Designing a helical minibinder against ribosomal protein bS6

The target was bS6, a protein of the small ribosomal subunit, from an unclassified member of the Elusimicrobiota.

Target sequence: MPNYETVFILKPVLANEKVEEVLNKIKGIITSNQGTVLLADSWGKRRLAYTVKKFKEGSYYLFNFTCAGKVIGELENYYKTSDAIIKFITIKKEVASKKKTEKKEEKPAAAAATTEPVKTEQPAA

Starting binder, 71 residues: SSPAEDAIINAAIPAVIDETLRRAPKGASRKEIMRLGRRIAKRIYRQRDDLKMSFREFAYMVLIELSAVLD

This is the structural model for those sequences.
Amino acid sequence: MPNYETVFILKPVLANEKVEEVLNKIKGIITSNQGTVLLADSWGKRRLAYTVKKFKEGSYYLFNFTCAGKVIGELENYYKTSDAIIKFITIKKEVASKKKTEKKEEKPAAAAATTEPVKTEQPAA
Amino acid sequence: SSPAEDAIINAAIPAVIDETLRRAPKGASRKEIMRLGRRIAKRIYRQRDDLKMSFREFAYMVLIELSAVLD
């Protein structure tokens, strides 16, 4: 099963009950398509770099999941029609191995490095 | 995150997006532009030590905004 990460931003003023409804709906779309949610993470409320429809803030979420690719159309259709979701992106991960291909380095020497040529080191991260 | 940290991040995100759009060839596919955007985000992230988040988080914040601009 292909591996995906989806990031979506919710409106900042949703009741907790509505937030849970949206999160459960997204998980349900994945599981109804025989997928598995591997990680469901919240990055918290943040100010947006670009104001969207009067919203200056939003709550960021990331789900990592496996599912057949046809789910992506259904998932993003829900995102587009949801009243709760401001922005979203879904990226297919190339997972050759589950081993954290080095982890993502947080600050690998940013202070010391000149610009490096990018080597596509981890679409999986 | 704190308002000061958000301000630093929120200034960096448009900088990445603007450079990405300037360097993308006309007619580049959405996938190519997004890939370029991630590459530029990585370079900028590595050059700074004031972005108080992981690169993964920073990259997704860039990519979600870049995707919205391409719509």
């Amino acid at each position: 099963m292909p591996n995906y990460e989806t990031v979506f931003i919710l409106k900042p003023v949703l009741a907790n009950e509505k937030v849970e409804e949206v999160l459960n709906k997204i998980k349900g779309i994945i599981t109804s398509n025989q997928g598995t949610v591997l990680l469901a993470d919240s990055w918290g409320k943040r100010r947006l770099a670009y104001t969207v429809k009067k919203f200056k803030e939003g709550s960021y979420y990331l789900f990592n999941f496996t599912c057949a690719g046809k789910v992506i159309g259904e998932l993003e259709n829900y995102y587009k029609t949801s009243d709760a979701i401001i922005k979203f992106i879904t990226i297919k991960k190339e997972v050759a191995s589950k081993k954290k291909t080095e982890k993502k380095e947080e600050k690998p020497a940013a202070a010391a490095a000149t610009t490096e040529p990018v080597k596509t080191e981890q679409p999986a991260a | 995150s704190s308002p000061a940290e958000d301000a630093i991040i929120n200034a960096a995100i448009p900088a990445v997006i603007d450079e990405t759009l300037r360097r993308a060839p006309k007619g580049a596919s959405r996938k190519e532009i997004m890939r370029l955007g991630r590459r530029i985000a990585k370079r900028i992230y590595r050059q700074r030590d004031d972005l108080k988040m992981s690169f993964r988080e920073f990259a997704y914040m860039v990519l979600i905004e870049l995707s919205a601009v391409l719509d």

All structures and effects here were computed, and none was confirmed by experiment.

The starting design met the target with its first and third helices. On helix 1, Asp6 formed a salt bridge with target Arg46, while Asn10, Ile13, Pro14 and Ile17 followed the target loop carrying Ala49 and Tyr50. Helix 3 lay across the target's strands, with binder Tyr60, Met61 and Ile64 in the middle, flanked by salt bridges from Arg56 to target Glu5 and from Glu65 to target Lys87. Both chains had a Tyr60. Each new design was made by mutating the best binder so far, called the parent.

1. The first design combined N10H and L63V. Asn10 had hydrogen-bonded to the backbone of target Arg47 and packed against Ala49, while Leu63 had grazed target Ile89 and Ile91. Versus the parent, this variant was predicted to be a far weaker binder. His10 lay against Arg47 without the hydrogen bond, Val63 rested on Ile89, and the binder shifted, separating its Pro14 from target Tyr50. Neither mutation could be blamed individually.

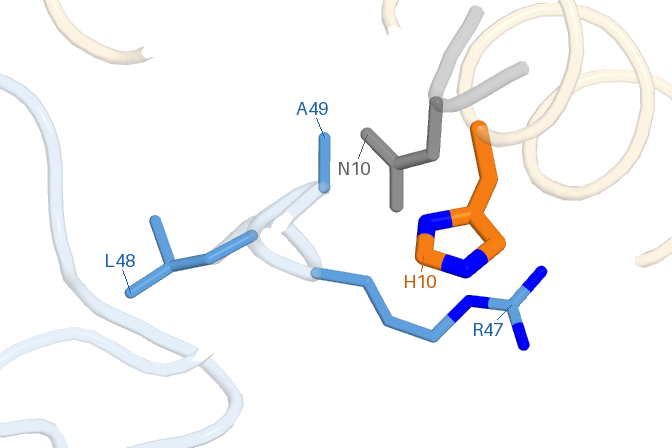
N10H near target Arg47, Leu48 and Ala49, with the old side chain gray, the new one orange and target residues blue. These views use one predicted model apiece and draw its polar contacts as dashes; the text goes by what most predictions agree on, which may be fewer bonds.

2. R39H in helix 2 was paired with F55Y in helix 3. Neither original residue had made lasting contact with the target. After these mutations, the modelled binder held on about as tightly as the parent, which was retained. The new side chains also stayed out of the interface, probably explaining the tolerance.

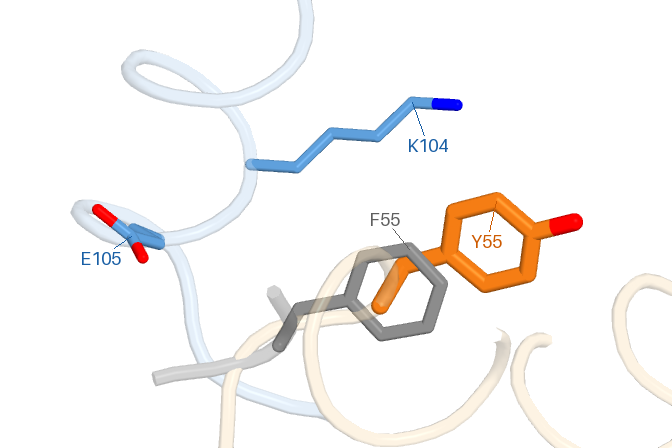
F55Y with target Lys104 and Glu105.

3. I64F altered a central residue that had packed against target Val7, Ile9, Lys87, Phe88 and Ile89. Introducing it sharply decreased the predicted affinity. Phe64 reached target Tyr60 but lost Val7, the binder moved, and its Glu65 lost the salt bridge to target Lys87. A rigid aromatic ring was probably too bulky for a site that suited branched isoleucine.

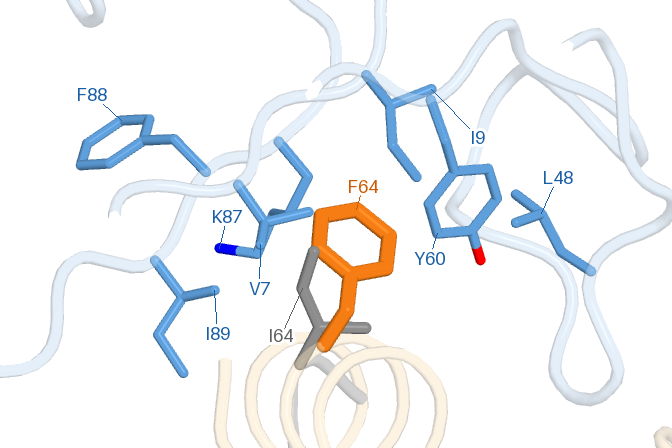
I64F among target Val7, Ile9, Leu48, Tyr60, Lys87, Phe88 and Ile89.

4. I17T replaced a helix 1 residue that had leaned on target Tyr50. In the prediction, this variant was about as good a binder as the parent and was not adopted. The binder repositioned, and Thr17 hydrogen-bonded to the same tyrosine. The polar contact apparently made up for the lost nonpolar packing.

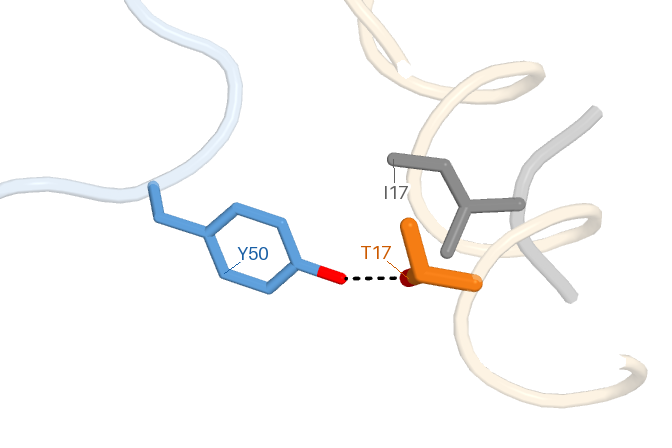
I17T beside target Tyr50.

5. K42R exchanged one positive side chain for another in helix 2, where Lys42 had had no persistent target partner. Afterward, the computed grip was about as tight as before, so the parent stayed. Although the binder's placement changed, Arg42 merely brushed target Ala113, presumably too little to matter.

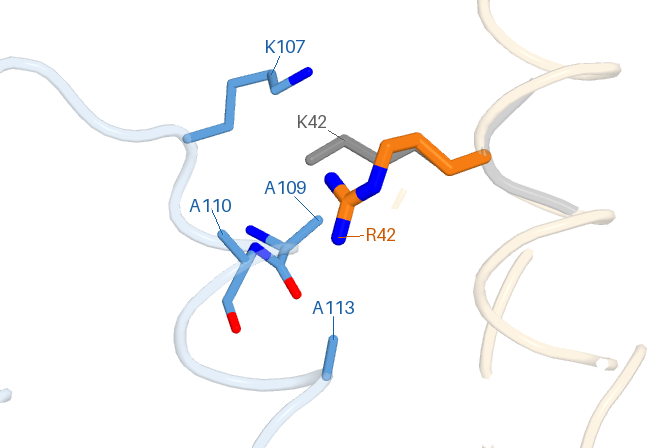
K42R with target Lys107, Ala109, Ala110 and Ala113, the old binder superimposed on the new pose.

6. R38Y changed another helix 2 residue that had lacked a stable target contact. Introducing it decreased the predicted affinity. Tyr38 found no partner either, but the binder shifted, and target Lys87 traded its salt bridge with binder Glu65 for one with Asp71. Any effect was probably indirect, since the contacts at position 38 offered no explanation.

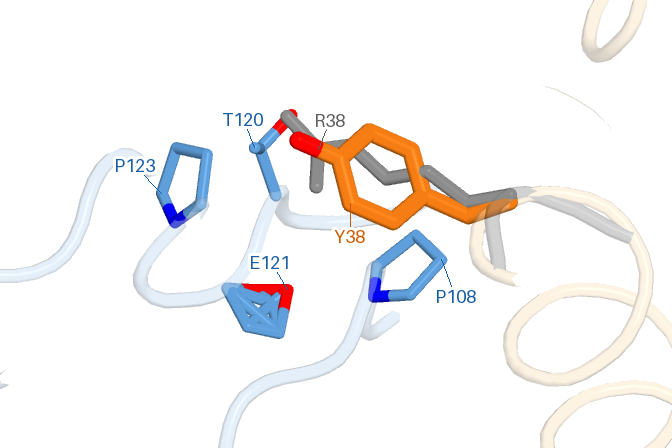
R38Y with target Pro108, Thr120, Glu121 and Pro123, the old binder superimposed on the new pose.

7. E65W replaced the glutamate that had packed against target Tyr50 and Lys87 and formed a salt bridge with the latter. Versus the parent, this variant was predicted to be the stronger binder, and it became the new parent. With the binder resettled, Trp65 contacted target Ile9, Leu48, Ala49, Tyr50, Val52 and Lys87 and hydrogen-bonded to target Tyr60. Its broad indole ring probably covered enough nonpolar surface between loop and strands to outweigh the lost charge pair.

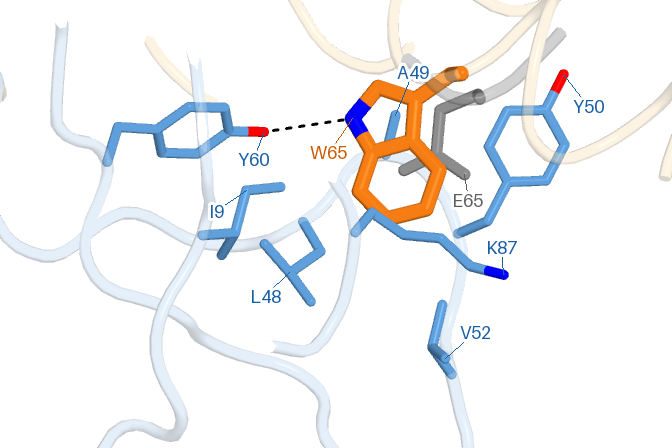
E65W among target Ile9, Leu48, Ala49, Tyr50, Val52, Tyr60 and Lys87.

8. W65Q put glutamine in place of the tryptophan that had spanned the target's loop and strands. After this mutation, the modelled binder held on more loosely, so Trp65 was kept. Gln65 still hydrogen-bonded to target Tyr60 and added bonds to the backbone of Ala49 and Tyr50, but no longer packed against Ile9, Tyr50, Val52 or Lys87. Together with the glutamate result, this suggested that nonpolar coverage mattered more here than hydrogen bonding.

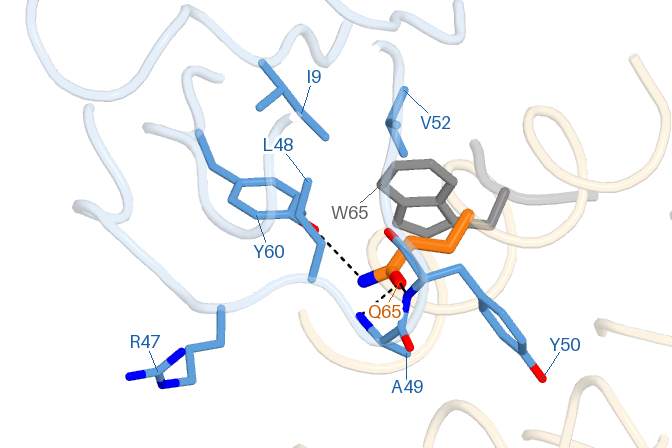
W65Q among target Ile9, Arg47, Leu48, Ala49, Tyr50, Val52 and Tyr60.

9. N10V on its own removed the amide that had bonded to the backbone of target Arg47 and touched Ala49. Introducing it left the predicted affinity essentially unchanged, and the parent stood. Val10 packed against target Arg47 and Leu48. The hydrogen bond therefore seemed dispensable when a compact side chain supplied packing instead.

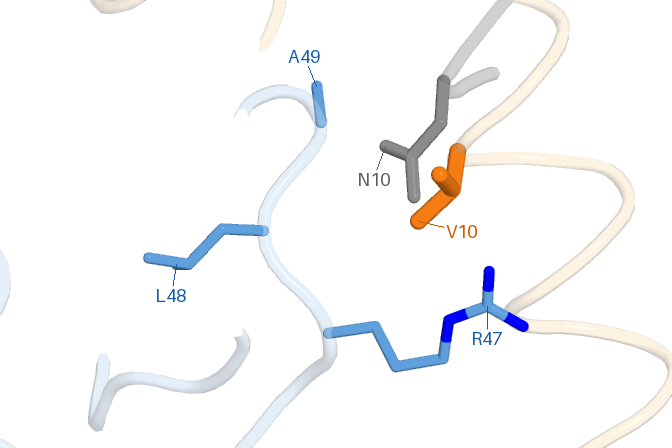
N10V beside target Arg47, Leu48 and Ala49.

10. N10E was combined with L63V, again replacing the asparagine bonded to the target backbone and the leucine that had skimmed target Ile89 and Ile91. This variant was computed to bind more weakly than the parent. In a shifted complex, Glu10 formed a salt bridge with target Arg47 and Val63 packed on Ile89. Designs 1 and 10 shared L63V, which made it a suspect, but it was never tested alone, and the larger residues at position 10 might also have fitted poorly.

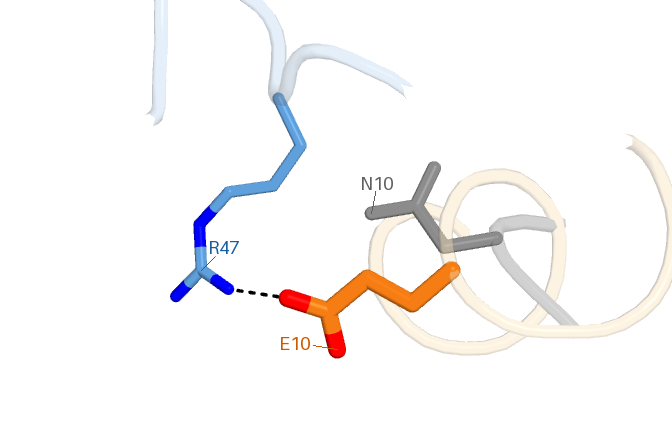
N10E beside target Arg47, the old binder superimposed on the new pose.

11. R56M and E57D changed neighbors on helix 3. Arg56 had formed a salt bridge with target Glu5, and Glu57 had rested on target Trp43. After both mutations, the predicted hold was looser than the parent's. Asp57 still touched Trp43, whereas uncharged Met56 only grazed Glu5 and Lys93. Losing the salt bridge was the likeliest cause, although the shorter aspartate could have contributed.

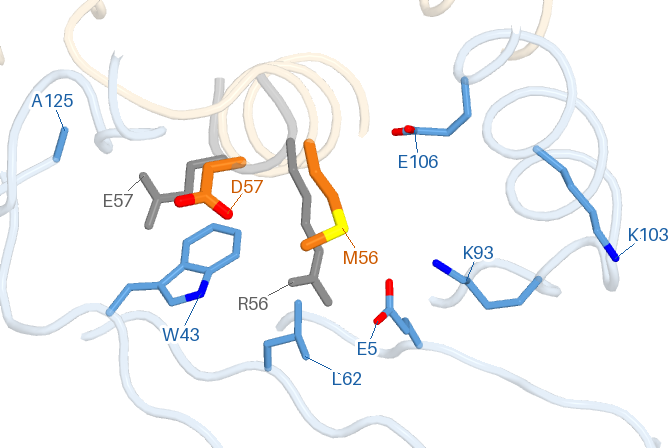
R56M and E57D with target residues including Glu5, Trp43, Leu62 and Lys93.

12. F55A removed a helix 3 ring that had made no sustained contact with the target. Introducing it decreased the computed affinity. Ala55 was also out of contact, yet the binder moved. Since tyrosine had been tolerated here in design 2, an aromatic ring may have supported the binder's own fold.

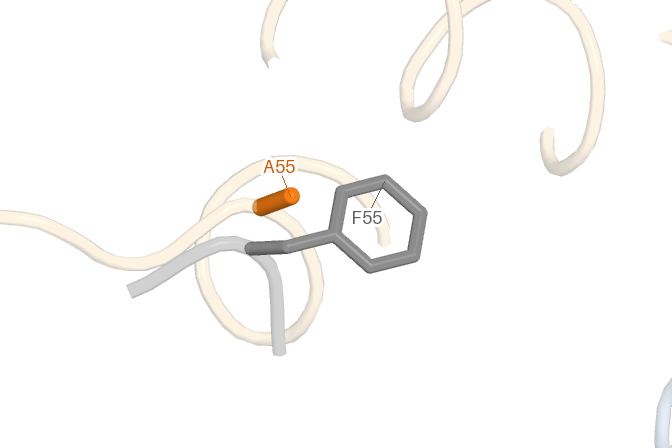
F55A, the old binder superimposed on the new pose, with no target residue near enough to draw.

13. R56K and E57Q revisited the arginine paired with target Glu5 and the glutamate lying on target Trp43. This variant was predicted to be the stronger binder, and both mutations passed into the new parent. Lys56 kept the salt bridge, Gln57 kept the tryptophan contact, and binder Asp6 gained packing against target Arg47. Such similar contacts did not clearly explain the gain, and neither mutation could take sole credit.

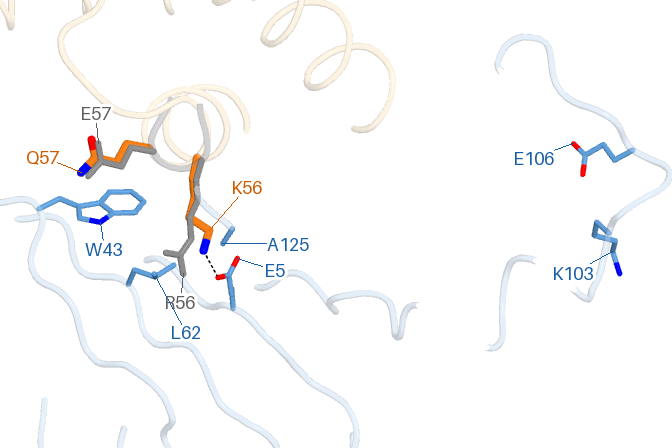
R56K and E57Q with target residues including Glu5, Trp43 and Leu62.

14. Q57S was paired with M61R. Gln57 had touched target Trp43, and Met61 had packed against target Arg46 and Tyr60. After these mutations, the modelled binder held on far more loosely than the parent. Ser57 still met Trp43, but Arg61 lost target Tyr60 and placed its positive charge beside Arg46. The binder shifted, parting its Val69 from target Tyr50. Charge repulsion was a plausible cause, though the serine's share remained unknown.

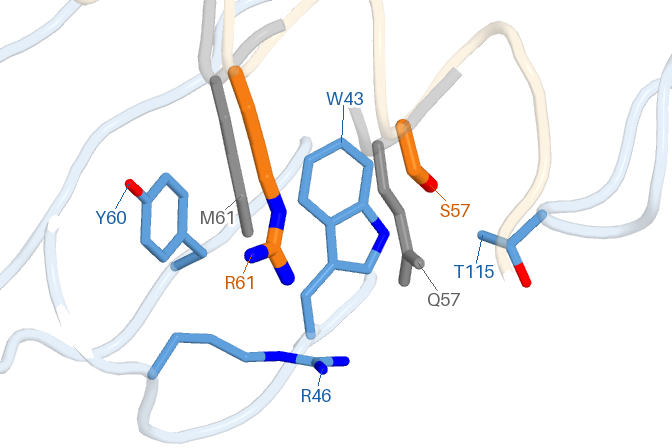
M61R and Q57S with target Trp43, Arg46, Tyr60 and Thr115.

15. S1E changed the binder's first residue, which in this parent had only lightly touched target Lys45 and Arg46. Introducing it decreased the predicted affinity. Glu1 merely brushed Arg46 and formed no salt bridge, despite the complementary charge. These faint contacts did not account for the loss.

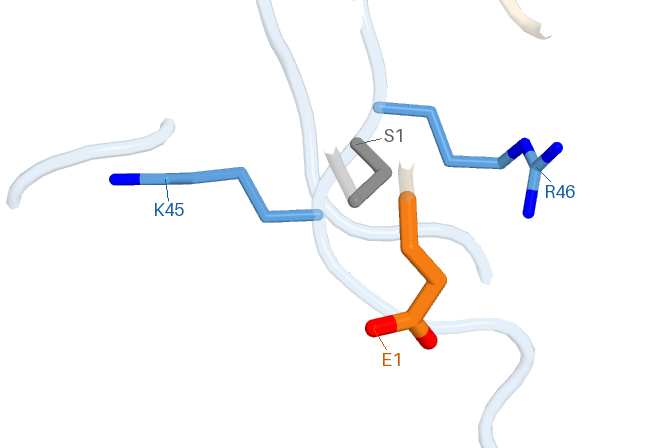
S1E near target Lys45 and Arg46.

16. P14R was combined with S67D. Pro14 had packed against target Tyr50, and Ser67 had just reached target Ile89. This variant was expected to bind about as well as the parent and did not replace it. In an adjusted pose, Arg14 kept the Tyr50 contact and hydrogen-bonded to the backbone of target Ala49, while Asp67 lay against Ile89. The new bond might have been offset by placing a charge against a nonpolar side chain, or both changes might have been neutral.

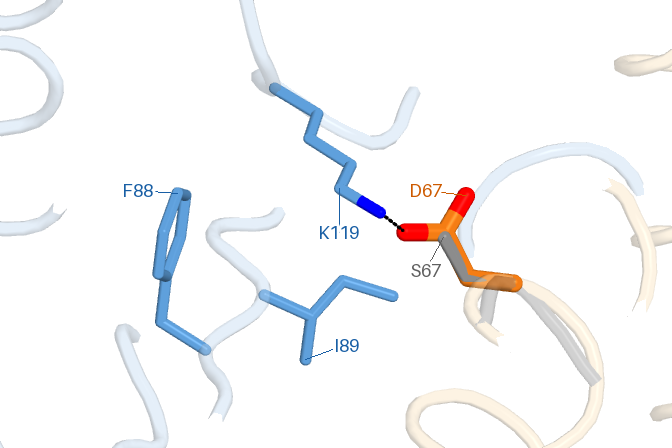
S67D near target Phe88, Ile89 and Lys119, the old binder superimposed on the new pose.

The best design overall was design 13, carrying E65W, R56K and E57Q. It was predicted to bind far better than the starting design, with a confidently modelled interface.

Final sequence: SSPAEDAIINAAIPAVIDETLRRAPKGASRKEIMRLGRRIAKRIYRQRDDLKMSFKQFAYMVLIWLSAVLD

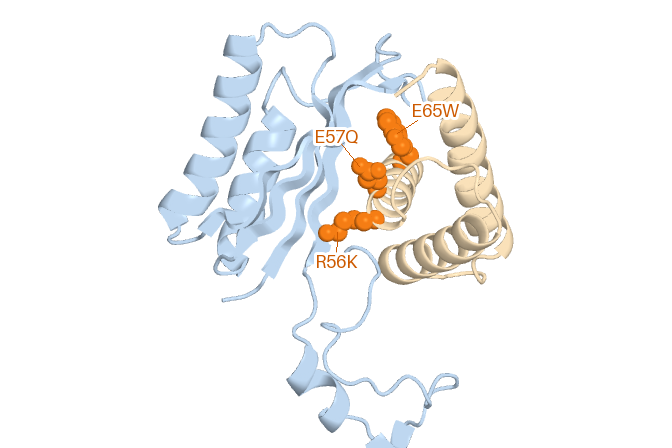
The final complex, with the target pale blue, the binder pale orange and side chains that differ from the start as orange spheres.

For this target, the predictions favored a largely nonpolar center on helix 3: branched Ile64 against target Val7, Ile9 and Ile89, and broad Trp65 reaching from target Ile9 to Leu48, Tyr50 and Val52. Binder Tyr60, never varied, hydrogen-bonded to target Glu5 and packed on the strands, while uncharged Met61 lay against target Arg46. At the edge, the preferred pair was positive Lys56 facing target Glu5 and neutral Gln57 on target Trp43. Helix 1 supplied acidic Asp6 for target Arg46 and accepted asparagine or valine at position 10 and isoleucine or threonine at 17.

The predictions argued against phenylalanine at binder position 64, glutamate or glutamine at 65, and, less certainly, losing the positive charge at 56 or adding one at 61. They also favored keeping Ser1, Leu63, Arg38 and an aromatic residue at 55, even though these touched the target little or not at all.